Engineer: The target is a bacterial Hcp1 family effector of the type VI secretion system, and the binder is a 64-residue minibinder.

Target sequence: MAAADIFLTIKGPDIQGESLDKVHNGMIECLSFNWGQANLGTAGTGGGAGAGAVVKQDLTITKYVDKASNVLAQGCAAGVHYTSASLYVRKSGGDPLDYLQFDLGGVVFVSGYQLGGVGGNGVVPTETVTLNFTTLMMTYNQQAATGAGAGAAPLGYHYGESTKL

Starting binder sequence: SPPPYIVTKSEFNKVMQILQIIEEIPTEKEMKALLEKEFESEAIKKFLLNLWRIEKALEAKENQ

Computed backbone of the complex, before any changes:
Amino acid sequence: MAAADIFLTIKGPDIQGESLDKVHNGMIECLSFNWGQANLGTAGTGGGAGAGAVVKQDLTITKYVDKASNVLAQGCAAGVHYTSASLYVRKSGGDPLDYLQFDLGGVVFVSGYQLGGVGGNGVVPTETVTLNFTTLMMTYNQQAATGAGAGAAPLGYHYGESTKL
Amino acid sequence: SPPPYIVTKSEFNKVMQILQIIEEIPTEKEMKALLEKEFESEAIKKFLLNLWRIEKALEAKENQ
């Protein structure tokens, strides 16, 4: 079992993380990512505000608190829109290569921010950040594999459209 | 490079769920059976199978 390294970059405006990785320097280091962790309250259409209840198909990451934390929290509260976000995934080890990449585009924003921790046990606080977007592209790096012939096309998703192609 | 294959919402949810367990699938036979069960799209099946093969190749290098 090898640990995975996960890096997040957010641009336009840029958010600085603390990664010292040679390839992903200054990016946000993440512990995990998860899909579909949007919290639907009962306040969606009935509560009047109108925005939060529709957020179902988000990319959720977990991370330790770092210098990006306050920027992410403020961006969530203020509804800041970003130009793009990218998530890079690789296996840790002797020859670590990124093998999976997610690119978020269209309108990107922090739709959820939750700080949590377990006190008293030397556990570093963690936080959960939910990113919403209008487009997503998923690609893999064939260089990380032996002899995968022609690469497969990237997979794309356009959130909010119930379209057939 | 080829243009991306645009997935439906249902397909996307399934892709993301499989990504969470992809490293736990031990053989190509089992991976192919899962893909045939869950997807009709050849583009999705090819993407996920190639990704699974990358995962297994990286695991094999770590075990050597």

Where do they meet?

Analyst: Mostly on the target's strands, at a site including W35, K91, Y99, M138, Y140, L155 and Y157. The binder covers it with its N-terminal loop and its first and third helices. All the structures and binding effects here are computed, with none measured.

Engineer: The first trial is F12I, in helix 1. Does the binder hold on any differently?

Analyst: Not really; predicted binding is about the same. Phenylalanine rests against target W35, L136 and Y157. Isoleucine, also hydrophobic, keeps those neighbours and adds M138. The starting sequence remains our working design.

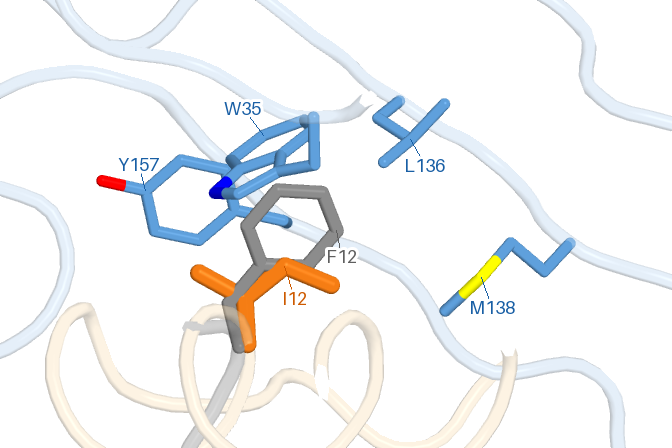
F12I beside target W35, L136, M138 and Y157, with the old side chain gray, the new one orange and target residues blue. The close-ups each come from a single predicted structure, whose polar contacts are dashed; a bond that most other predictions lack is treated as absent in the text.

Engineer: Does L19M, further along that helix, leave binding increased, decreased or unchanged?

Analyst: Essentially unchanged, by prediction. Leucine touches target F102, and the more flexible methionine reaches L100 too. That extra contact brings no clear benefit, so leucine stays.

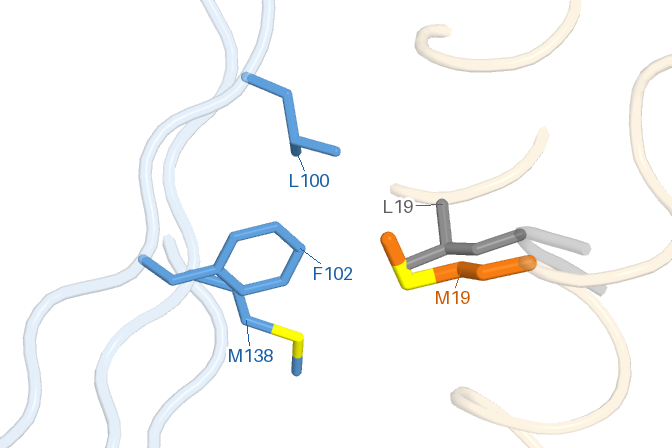
L19M near target L100, F102 and M138.

Engineer: Should I worry about F12R?

Analyst: Yes, binding is predicted to be far worse. The variant has no reliable bound arrangement, so its contacts can't be read. Arginine probably fails because it brings a charge to the hydrophobic patch of target W35, L136 and Y157. The mutation is dropped.

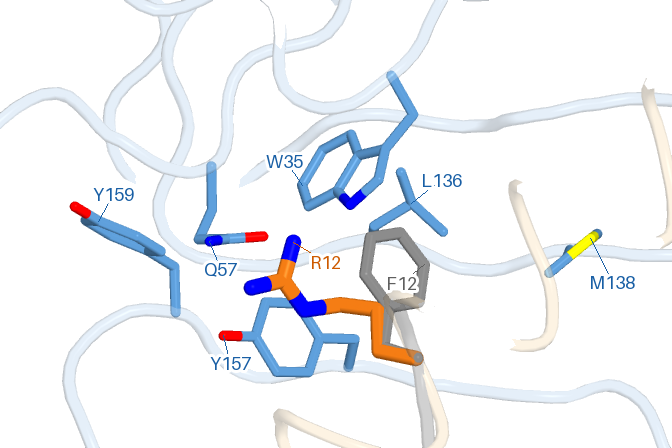
F12R laid onto the earlier pose, with target W35, L136, M138 and Y157.

Engineer: If we swap in V7M, in the N-terminal loop, does the hold change?

Analyst: Yes, it is predicted to hold better, and V7M enters the working design. Both residues touch target L155 and make a backbone hydrogen bond with G156. Methionine gives up target Y157, while binder I44 replaces binder V15 against L155. Repacking there may help, though the contacts don't clearly explain the gain.

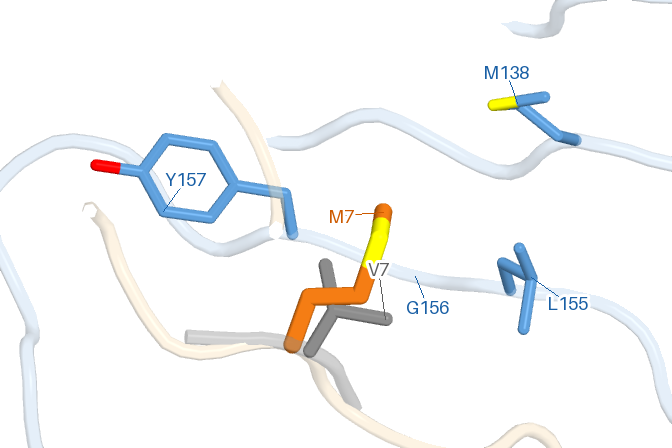
V7M among target M138, L155, G156 and Y157.

Engineer: How would you classify E24Q, in helix 1?

Analyst: Predicted binding is unchanged. Neither glutamate nor its neutral counterpart keeps a lasting contact with the target, so this charge seems to matter little. E24 stays.

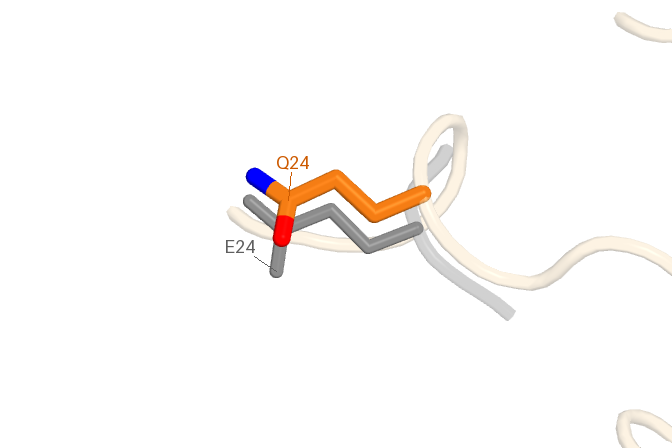
E24Q, with no target residue close enough to be drawn.

Engineer: Is the charge reversal K9E, early in helix 1, a concern?

Analyst: No, it seems to leave modelled binding alone. Both side chains lie against target Y157, suggesting that their carbon stems make the contact whatever the charge. The working design keeps lysine.

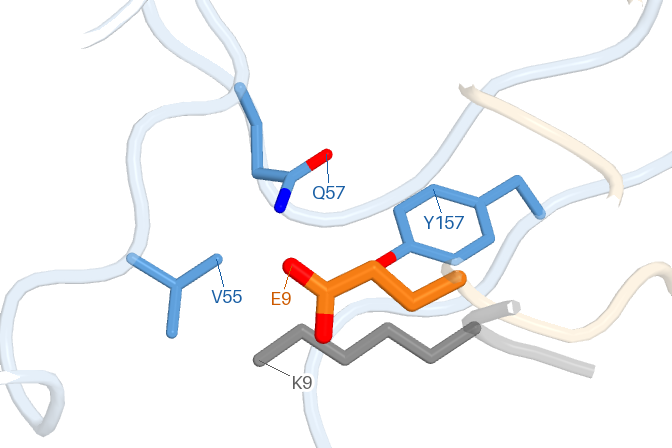
K9E near target V55, Q57 and Y157.

Engineer: With V15F, midway along helix 1, is the grip any different?

Analyst: It is predicted to be much as before. Valine touches target M138, and the bulkier ring adds W35 and L155. But the binder shifts, parting its F12 from target L136 and its M16 from target M138. Gains and losses may cancel, and valine stays.

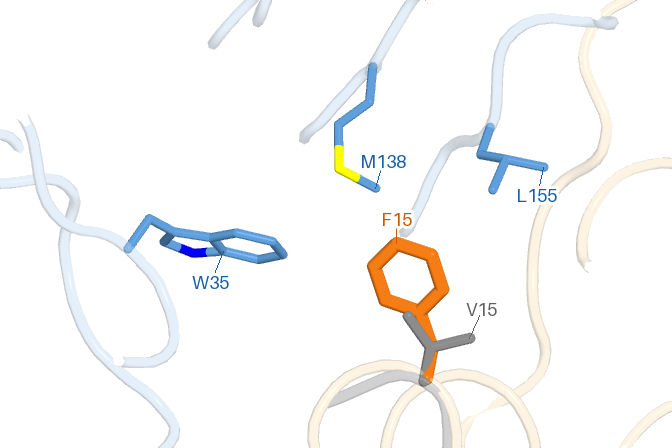
V15F with target W35, M138 and L155, the old binder laid onto the new pose.

Engineer: Classify F12I again, now with M7 in place.

Analyst: Predicted binding increases, so F12I joins V7M in the working design. Here phenylalanine touches target Q57 as well as W35, L136 and Y157. Isoleucine keeps all but Q57, and neighbouring binder N13 gains a hydrogen bond to target W35. The smaller side chain may let the helix settle better. Since this mutation is neutral in the starting sequence, its value appears to depend on context.

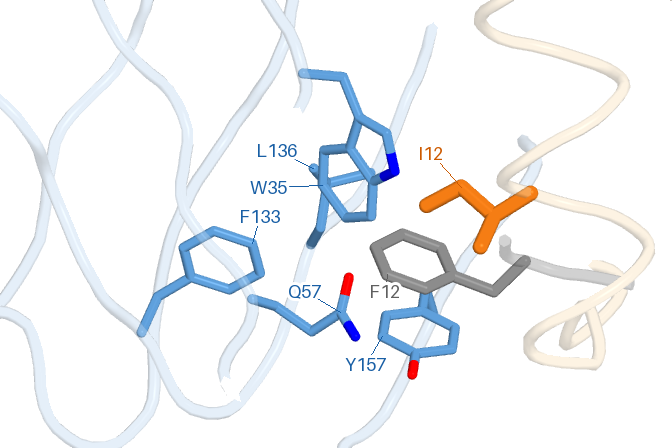
F12I among target W35, Q57, F133, L136 and Y157.

Engineer: Any reason to worry about E24Q on this background?

Analyst: No, binding is again expected to stay about level. Neither side chain engages the target consistently, and the mutation is left out.

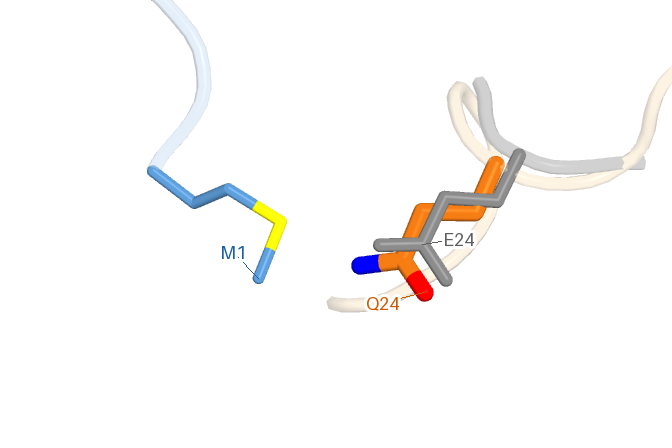
E24Q near target M1.

Engineer: Does F47L, in helix 3, alter the hold?

Analyst: Yes, it loses much of its predicted hold. Phenylalanine spans target L100, M138, T139, Y140 and L155. Leucine loses L100 and T139, and the binder moves, breaking its N13 hydrogen bond to target W35. Hydrophobicity alone seems insufficient where a broad, flat ring fits. F47 stays.

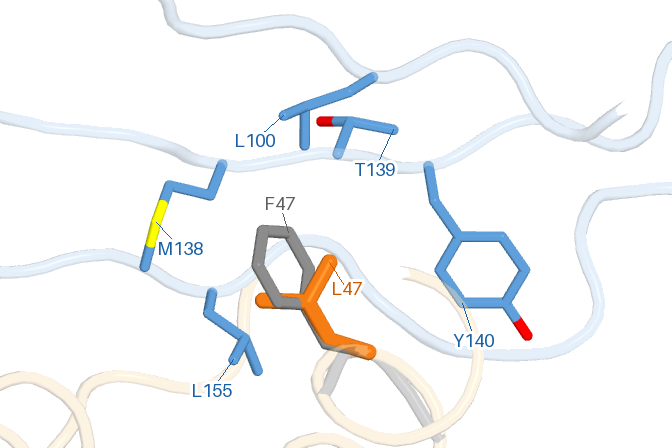
F47L with target L100, M138, T139, Y140 and L155, the old binder laid onto the new pose.

Engineer: Back in helix 1, is binding with I12M increased, decreased or unchanged?

Analyst: Decreased, according to the prediction. Methionine retains target W35, L136 and Y157 and adds Q57, so the contacts don't explain the drop. Perhaps its flexible chain costs more to fix in place than branched isoleucine, which stays.

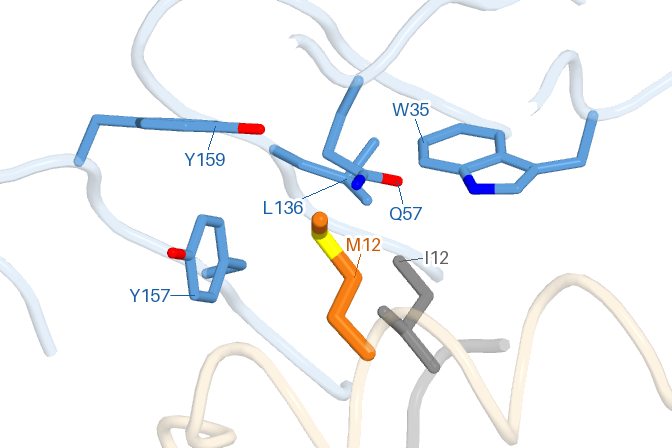
I12M beside target W35, Q57, L136, Y157 and Y159.

Engineer: Should L19V concern me?

Analyst: No, computed binding hardly moves. Leucine now sits against target L100 and F102, whereas the shorter valine only grazes F33, L100 and M138. Together with the methionine trial, this suggests some freedom in hydrophobic size here. L19 is retained.

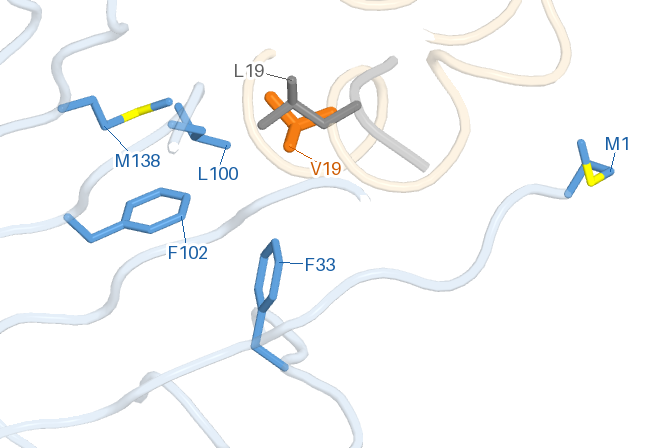
L19V near target F33, L100, F102 and M138.

Engineer: If we put E55L into helix 3, does the binder hold differently?

Analyst: Yes, it is predicted to hold better, and E55L is carried forward. Glutamate forms a salt bridge with target K91, while leucine leans on target Y99. Binder L58 also gains contact with that ring, though binder I54 loses it. Covering the tyrosine may be worth more than a charge pair that must compete with water.

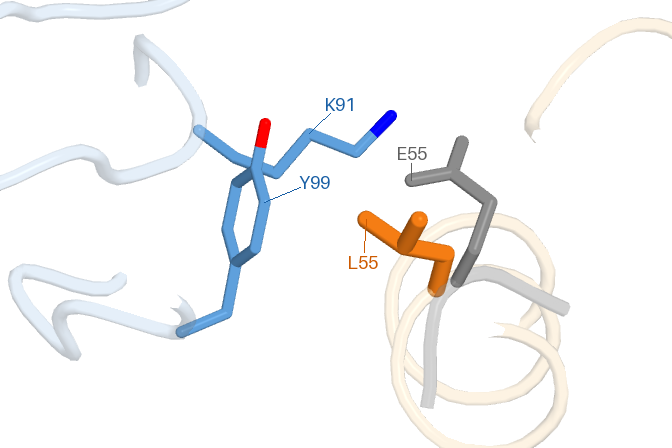
E55L beside target K91 and Y99.

Engineer: How would you classify E23R, in helix 1?

Analyst: Predicted binding decreases. Glutamate pairs with target K91, whereas arginine hydrogen-bonds to target N34 and the backbone of F33. Those bonds apparently don't repay losing the salt bridge and bringing a positive charge near the lysine. E23 stays.

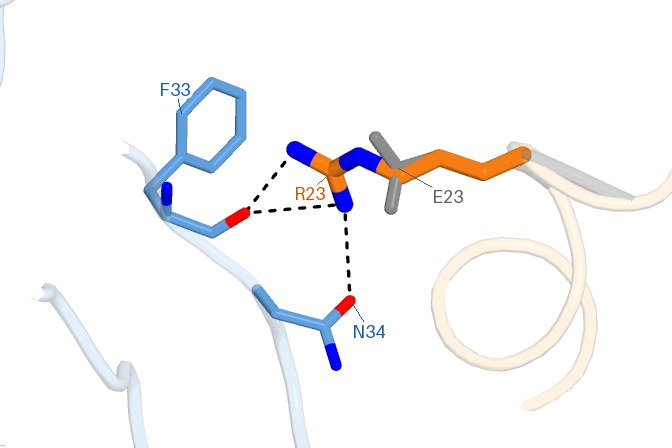
E23R with target F33 and N34, the old binder laid onto the new pose.

Engineer: Need I worry about I54L, in helix 3?

Analyst: No, modelled binding is similar. Isoleucine meets target Y140, A144 and A145, while leucine meets Y99 and A144. That looks like an even trade between isomers, and the working design keeps I54.

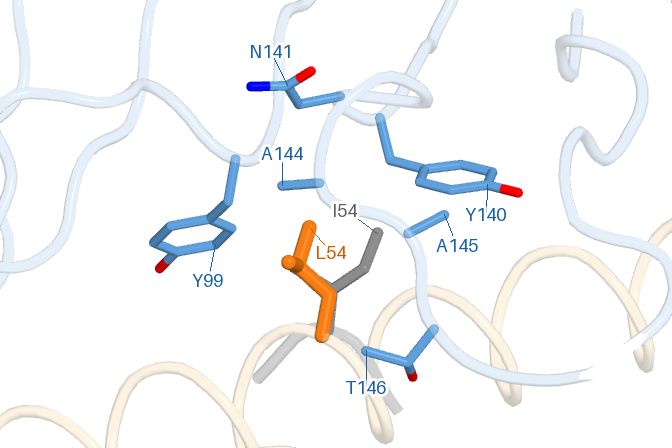
I54L among target Y99, Y140, A144 and A145.

Engineer: Does swapping in F47S change the hold?

Analyst: Yes, the predicted hold is far weaker. Serine still touches target Y140 and L155 and hydrogen-bonds to the backbone of A153, but loses L100, M138, T139, A152 and P154. The binder also shifts, taking its M16 off target F102. A small polar group apparently cannot replace the ring's broad coverage, so F47 stays.

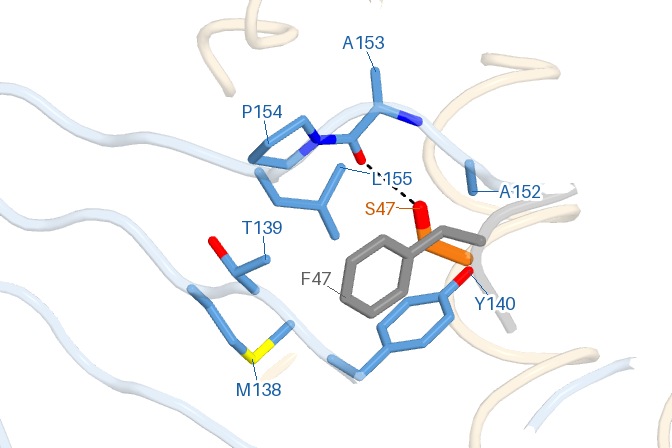
F47S beside target M138, Y140, A153 and L155.

Engineer: Which design ranks best overall?

Analyst: The one carrying V7M, F12I and E55L. It is predicted to bind far better than the start, with a confidently modelled interface.

Its sequence: SPPPYIMTKSEINKVMQILQIIEEIPTEKEMKALLEKEFESEAIKKFLLNLWRILKALEAKENQ

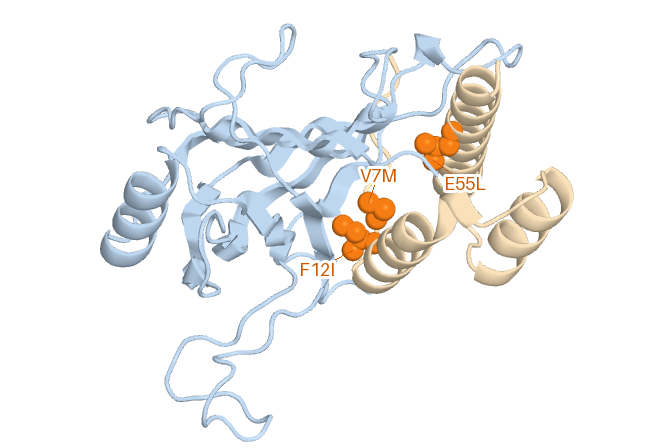
The whole final complex, with the target pale blue, the binder pale orange and the side chains changed by V7M, F12I and E55L as orange spheres.

Engineer: So what does this target want from a binder?

Analyst: The predictions favor two hydrophobic anchors. One is phenylalanine at binder position 47, spread over target M138, Y140 and L155. The other is at position 12, against target W35 and Y157, where isoleucine does best of the residues tried once M7 is present. That methionine lies on target L155, in a loop whose backbone pairs with target P154 and G156.

They also favor leucine at binder position 55, over target Y99, and glutamate at 23, facing target K91. Binder positions 9, 15, 19, 24 and 54 tolerate the mutations tried without clear gain. The changes to avoid, on these predictions, are shrinking the ring at 47 to leucine or serine, putting arginine or methionine at 12, and reversing the charge at 23.